The target is an antibiotic biosynthesis monooxygenase from Actinomycetes.

Target sequence: MYTFINRFTVSGDAAEFEGLLGKITEYMSRQPGFRSYKLYRSSNDPKVYVETAEWDDGGSHKQAVGRDGFRALVGPVMKLATAEPGPFELVSQQVG

Starting nanobody, numbered sequentially along the chain: EVQLVESGGGLVQPGGSLRLSCAASGYTVSRLIVGWYRQAPGKGREFVAAIDWDGKTYYADSVKGRFTISRDNSKNTVYLQMNSLRAEDTAVYYCAAINAEAGMKTYWGQGTQVTVSS

Predicted structure:
Amino acid sequence: MYTFINRFTVSGDAAEFEGLLGKITEYMSRQPGFRSYKLYRSSNDPKVYVETAEWDDGGSHKQAVGRDGFRALVGPVMKLATAEPGPFELVSQQVG
Amino acid sequence: EVQLVESGGGLVQPGGSLRLSCAASGYTVSRLIVGWYRQAPGKGREFVAAIDWDGKTYYADSVKGRFTISRDNSKNTVYLQMNSLRAEDTAVYYCAAINAEAGMKTYWGQGTQVTVSS
């Protein structure tokens, strides 16, 4: 299990940013090894978004972002936002 | 790890021109989205221009027609040609790069000052 978390700071149009991420997520959801995705918007700072994604493994994620389909979508991202991504390991979980 | 070093800033009169350079190391510049942000005193950082993998360019409305972004792969460097400069262009200009293959991670240079003043 490979967890990917990315914090965006939006400087462009928020609706355009959400639309771009929607297209990226649709692409990602069709890639081998994709498991799940969530996108959050900060309640305290509407320019801040966090996405979380689960993949079978890091190789599957690397292959998905390496394909031309992803590159065709991400070109305008700098106009809209900057990003601080990273991989994470699950340390603990509590389910009610 | 991508390192970015800006140069070419300075003092210029209104209507003048400057060319900023952003030299990248640690990664091939043609595999990055590279561009410029600027920050005036007391203001937030704003997008200026970017060039992507395919050489497609993007500009903020405020600079369109006056600024031109370009890339020289042999020097691993991106340039911002700034013409018809105005007082409102005064800012610290930051080179930025996005590695799409690293989840759109953004890398920053240390900034170069551009001052447009009589």

Nothing here comes from a binding experiment; every structure and every effect is predicted.

The first design carries A50->V in CDR2, and compared with the starting nanobody, our initial template, it is predicted to bind more weakly. Both alanine and valine rest against the target's M78, but with valine the binder shifts. Its I33 and I98 lose the target's G75 and V77, respectively, and its G103 loses a backbone hydrogen bond to the target's N6. There may be too little room beside M78 for a branched side chain. The template keeps A50.

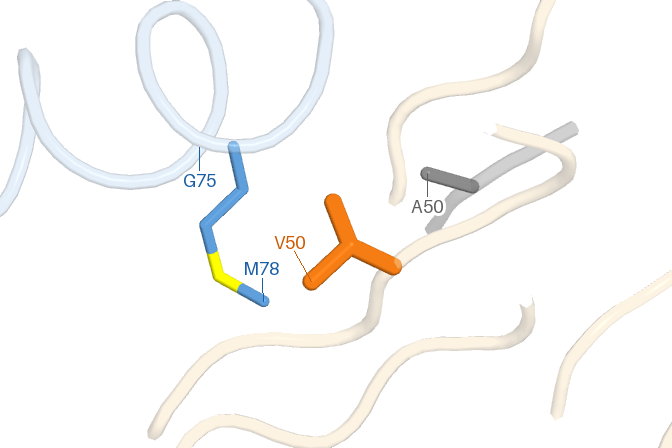
A50->V beside target G75 and M78, with the old side chain in gray, the new one in orange and target residues in blue. These views use one predicted model apiece and draw its polar contacts as dashes; only those that persist from model to model count as bonds in the text.

The next design combines Y58->K in CDR2 with A102->W, K105->V and T106->W in CDR3, and predicted binding is greatly diminished. No reliable binding pose emerges. In the template, Y58 covers the target's G75 and P76, K105 lies against its P85, and A102 grazes that same proline. The binder's T106 touches target T82 and hydrogen-bonds to the backbone of A83. Tryptophans may crowd this strand, but no single edit can be blamed, and none is kept.

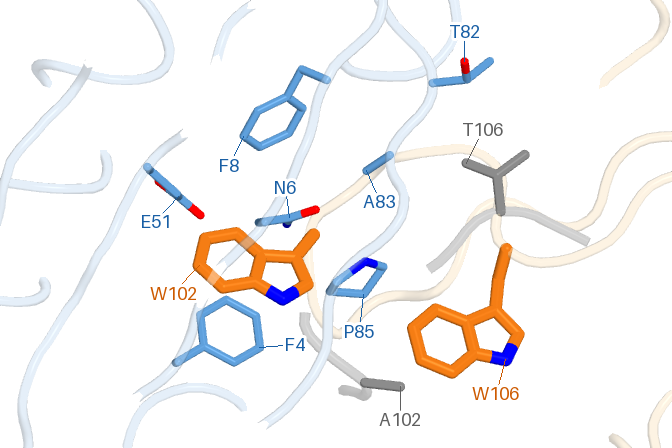
T106->W and A102->W laid onto the template's pose, near target residues including N6, F8, T82, A83 and P85.

If I33->Y were made in CDR1, binding would probably be compromised. Tyrosine meets the same target residues as isoleucine, V74, G75 and M78, but the binder moves. New backbone hydrogen bonds reach the target's K62 and K79, while the binder's Y37 and A50 lose their packing against M78 and its I98 leaves V77. The larger ring seems to push neighbouring residues off this helix, so the template stays as it is.

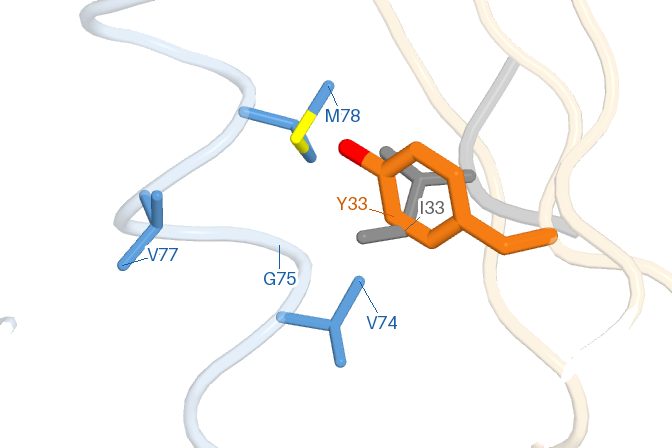
I33->Y with target V74, G75, V77 and M78.

Introduced together, G35->D in CDR1 and T106->R in CDR3 give a predicted affinity that is severely compromised, and the model cannot place the binder with any certainty. G35 sits at the edge of the target's M78, where aspartate would put a charge beside a nonpolar side chain. Arginine replaces the compact threonine that fits along target T82 and A83. Either could be responsible, and both are dropped.

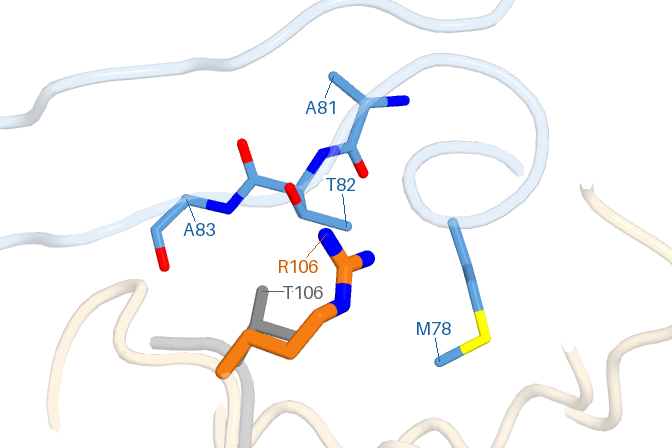
T106->R laid onto the template's pose, with target M78, A81, T82 and A83.

Next is A97->L in CDR3, and this variant and the template are predicted to bind about equally. Alanine only brushes the target's M78, and leucine makes no lasting contact with the target. Elsewhere, the binder's Y58 and M104 pick up M78, while its Y37 loses packing there and its I33 loses V74 and G75. These changes may roughly cancel. The edit is not carried forward.

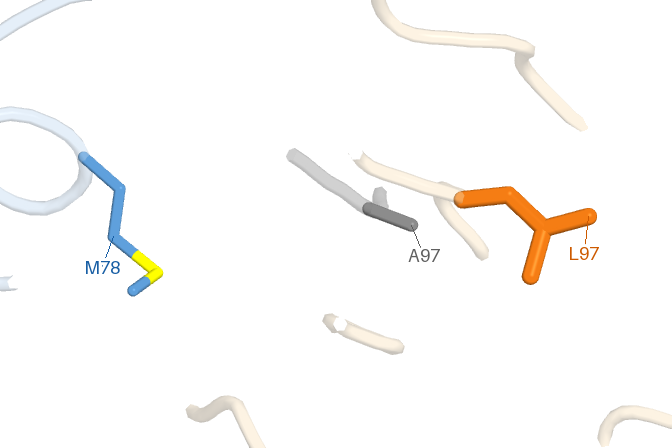
A97->L near target M78.

With K105->F in CDR3, predicted binding is sharply diminished, and no dependable pose remains. The template's lysine lies against the target's P85. Lysine offers a flexible hydrocarbon stretch for packing while its charged tip can stay in water, and a rigid ring may be unable to do the same job. Because this edit stands alone, it shows that the position is sensitive, and K105 stays.

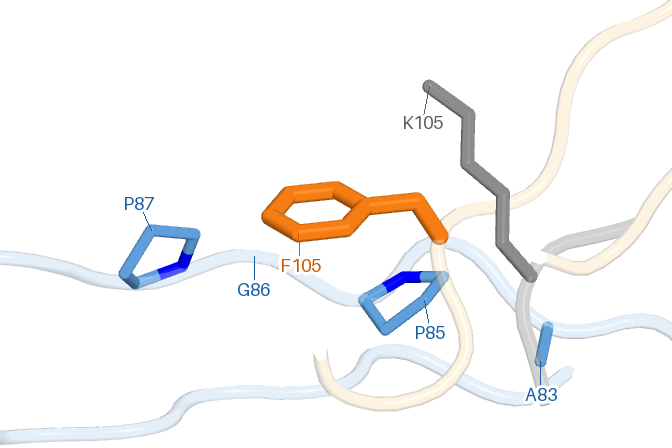
K105->F with target A83, P85, G86 and P87.

If A50->V were paired with A96->F at the base of CDR3, binding would probably be compromised. Phenylalanine presses against the target's M78, which A96 only grazes, but V50 leaves M78 and just brushes G75. In the shifted pose, the binder's D61 gains a salt bridge to target K79, but its D54 approaches the like-charged D68, and its I33 and I98 lose contacts along the helix. A50->V also weakens predicted binding alone, so the lesson is that A96->F does not rescue it. Neither is kept.

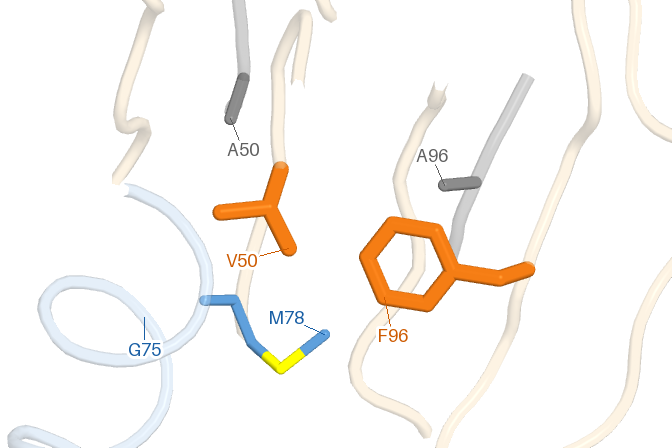
A50->V and A96->F with target G75 and M78.

Introducing I33->D in CDR1 with M104->L in CDR3 leaves the predicted affinity roughly conserved. Aspartate only skims the target's V74, G75 and M78, where isoleucine sits snugly. Leucine keeps methionine's contacts with target F8 and V77 and adds F70 and V74, as suits a nonpolar side chain in a nonpolar pocket. A gain may be offsetting a loss, or both edits may be neutral. The template is unchanged.

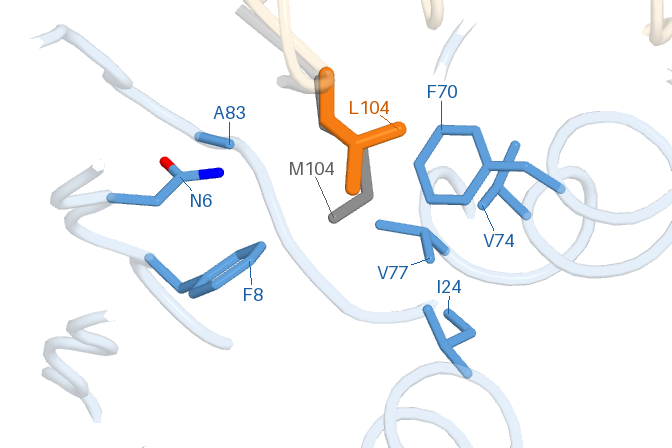
M104->L among target residues including F8, I24, F70, V74 and V77.

The I98->L variant, edited in CDR3, is predicted to bind more tightly than the template. Isoleucine contacts the target's V77 and M78, whereas leucine in this model rests mainly on V77. The binder's M104 gains target F70, and its Y37 loses packing against M78. This exchange does not clearly explain the gain, though moving the branch point away from the backbone may let the loop settle better. This design becomes the template.

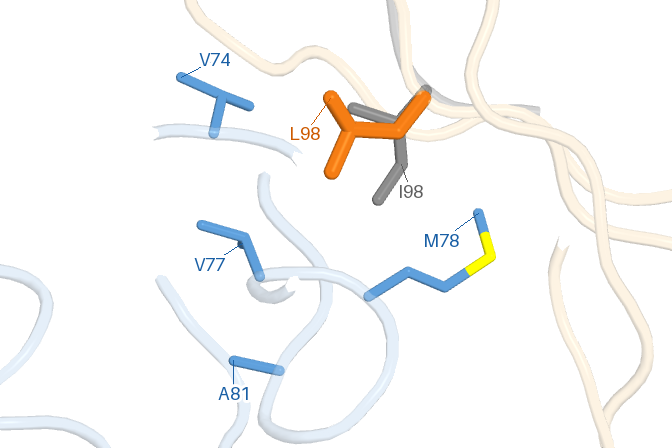
I98->L with target V74, V77, M78 and A81.

With I33->N in CDR1 and D52->L in CDR2, predicted binding is enhanced. Asparagine touches the target's G75 and M78 more lightly than isoleucine does. Leucine lies across target G75 and P76, whereas aspartate only skims G75, and this exposed glycine and proline surface plausibly favors a nonpolar partner. The binder's W53 gives up V74 but gains A72 and a hydrogen bond to the backbone of R71, while its Y58 trades G75 for K79. Credit belongs to the pair, and both edits enter the template.

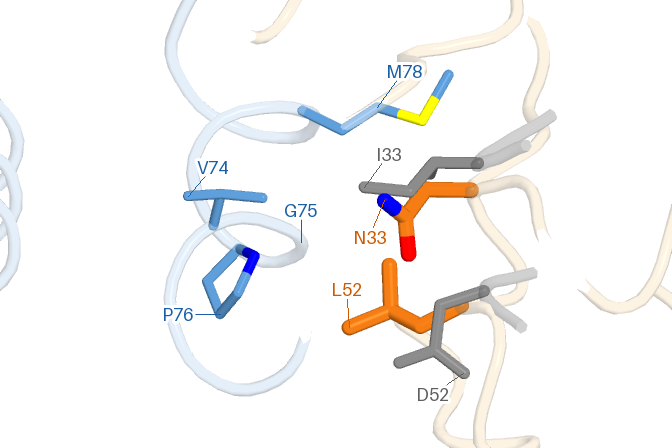
I33->N and D52->L with target V74, G75, P76 and M78.

If G35->L were made in CDR1, binding would probably be badly compromised, as the model finds no convincing way to seat the binder. Glycine only just reaches the target's M78, but light contact need not mean spare room. Both aspartate, tried with another edit, and leucine at this position accompany loss of the pose, suggesting that the absence of a side chain leaves space for M78. G35 stays.

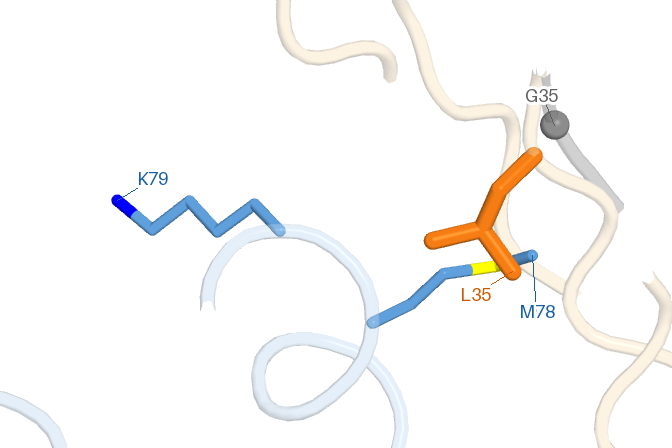
G35->L laid onto the template's pose, with target M78 and K79.

Introduced together, W53->Q in CDR2 and L98->Y, A102->F and K105->V in CDR3 give a much lower predicted affinity. Glutamine loses tryptophan's hydrogen bond and its packing against the target's R71 and A72. Residue 98, which in the current template meets target V77 and M78, swaps V77 for V74. F102 finds no stable partner, and V105 scarcely reaches target P85. The binder shifts, also losing its E101 salt bridge to R71 and its A100 contact with F70. The damage cannot be assigned to one edit, and all are discarded.

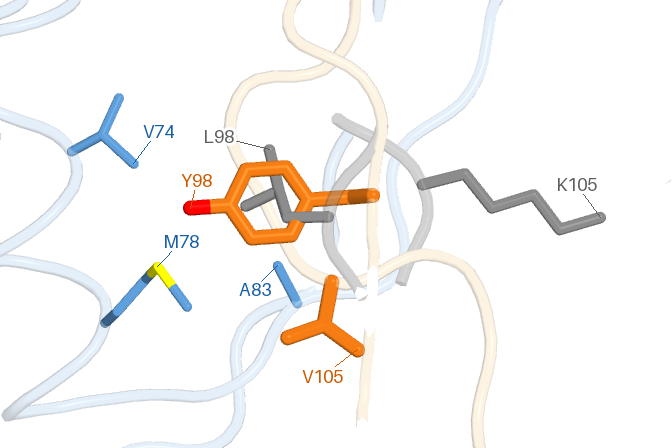
L98->Y and K105->V with target V74, M78 and A83, the template laid onto the variant's pose.

Next comes Y58->L in CDR2, and variant and template are predicted to bind about the same. Tyrosine leans on the target's P76 and K79, and leucine hardly reaches either. The ring's contacts therefore seem dispensable here, perhaps because the binder's L52 already covers P76. With no clear gain, the template keeps Y58.

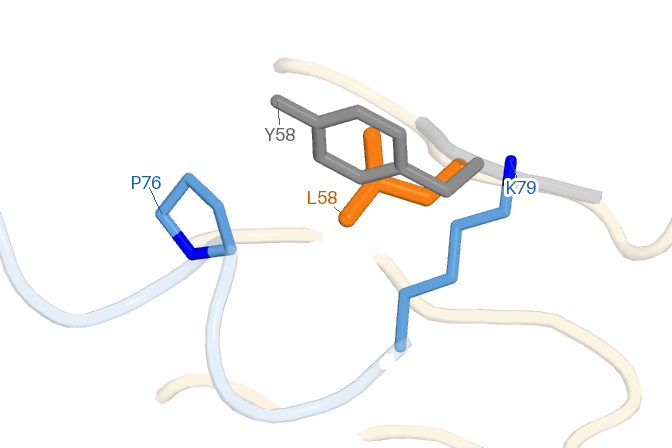
Y58->L with target P76 and K79.

With V34->I in CDR1, G55->D and Y58->L in CDR2, and N99->L in CDR3, predicted binding is enhanced. Residue 34 grazes the target's M78 both before and after, residues 55 and 99 make no persistent target contact, and L58 again loosens the hold on target P76 and K79. Elsewhere, the binder's N33 settles against M78 and its M104 gains a backbone hydrogen bond to N6, although its K64 nears the like-charged K79. The edited residues' own contacts do not explain the gain. Since Y58->L alone is about neutral, the other edits or the combination may act through loop shape. All four join the template.

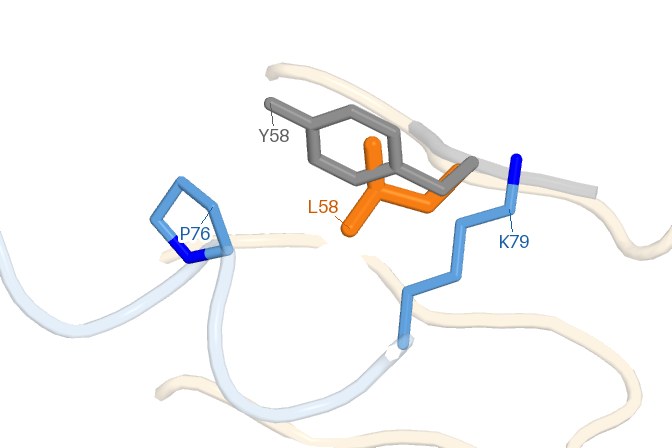
Y58->L, as part of the combined design, with target P76 and K79.

If Y59->Q were made in CDR2, binding would probably be about unchanged. Either residue makes a backbone hydrogen bond to the target's K79. A bond made by the main chain can survive a change of side chain, which likely explains the tolerance. The template retains Y59.

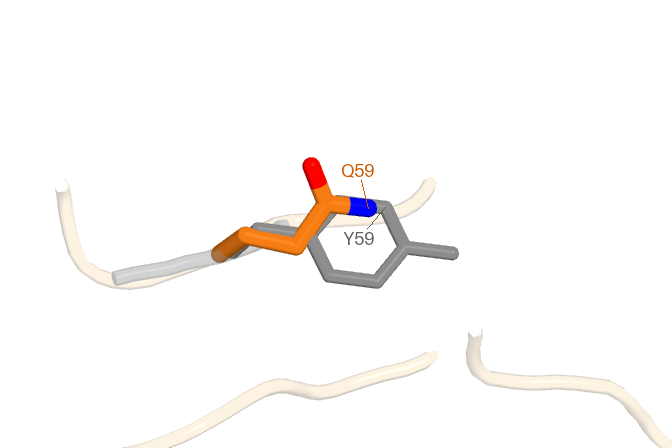
Y59->Q, with no target residue close enough to be drawn.

Introduced into CDR2, L52->F gives a predicted affinity that is compromised. Phenylalanine covers the same target G75 and P76 as leucine, but the binder's N33 loses M78 and its M104 loses the hydrogen bond to N6. Even easing the like-charge approach of binder K64 to target K79 does not compensate. The extra bulk probably disturbs how the loops sit, so L52 stays.

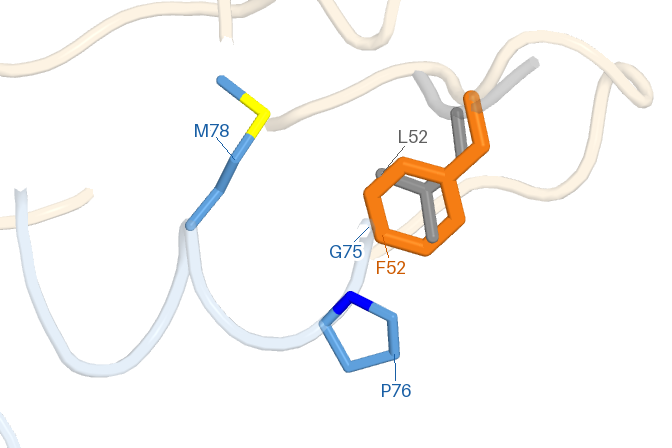
L52->F with target G75, P76 and M78.

The best design overall is the current template, carrying I33->N, V34->I, D52->L, G55->D, Y58->L, I98->L and N99->L. It has a confidently modelled interface and is predicted to bind far better than the starting nanobody.

Final sequence: EVQLVESGGGLVQPGGSLRLSCAASGYTVSRLNIGWYRQAPGKGREFVAAILWDDKTLYADSVKGRFTISRDNSKNTVYLQMNSLRAEDTAVYYCAALLAEAGMKTYWGQGTQVTVSS

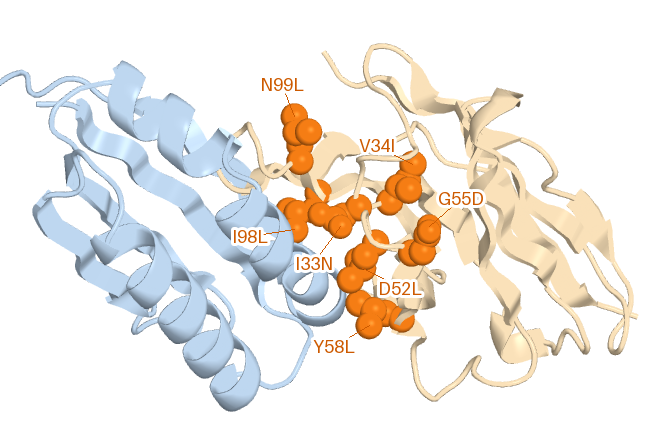
The whole final complex, with the target in pale blue, the binder in pale orange and side chains that differ from the start as orange spheres.

For this target, the predictions favor a close, largely nonpolar fit around its M78. The binder's Y37, F47, A50 and L98 surround that residue, with small side chains preferred nearby: glycine at 35 and alanine at 50. Binder position 33 accommodates isoleucine or, in the combinations tried, a compact polar residue. Leucine at 52 suits the target's G75 and P76, while the binder's M104 fills the nonpolar pocket of F8, I24, F70, V74 and V77.

On either side, the favored design keeps polar anchors. The binder's W53 and E101 engage target R71, and its R31 pairs with D68. Its G103 and M104 make backbone hydrogen bonds to target N6, its T106 bonds to the backbone of A83, and its K105 lies along P85. These are features of the model, mostly not tested one at a time. Binder positions 58 and 59 appear more forgiving.

The predictions argue against adding bulk at binder positions 35 and 50, and against aromatic rings at 33, 52 and 105. Large residues at 106 are also suspect, though they appear only alongside other edits. Where the fit is already close, the predictions favor a side chain of the right shape over a larger one.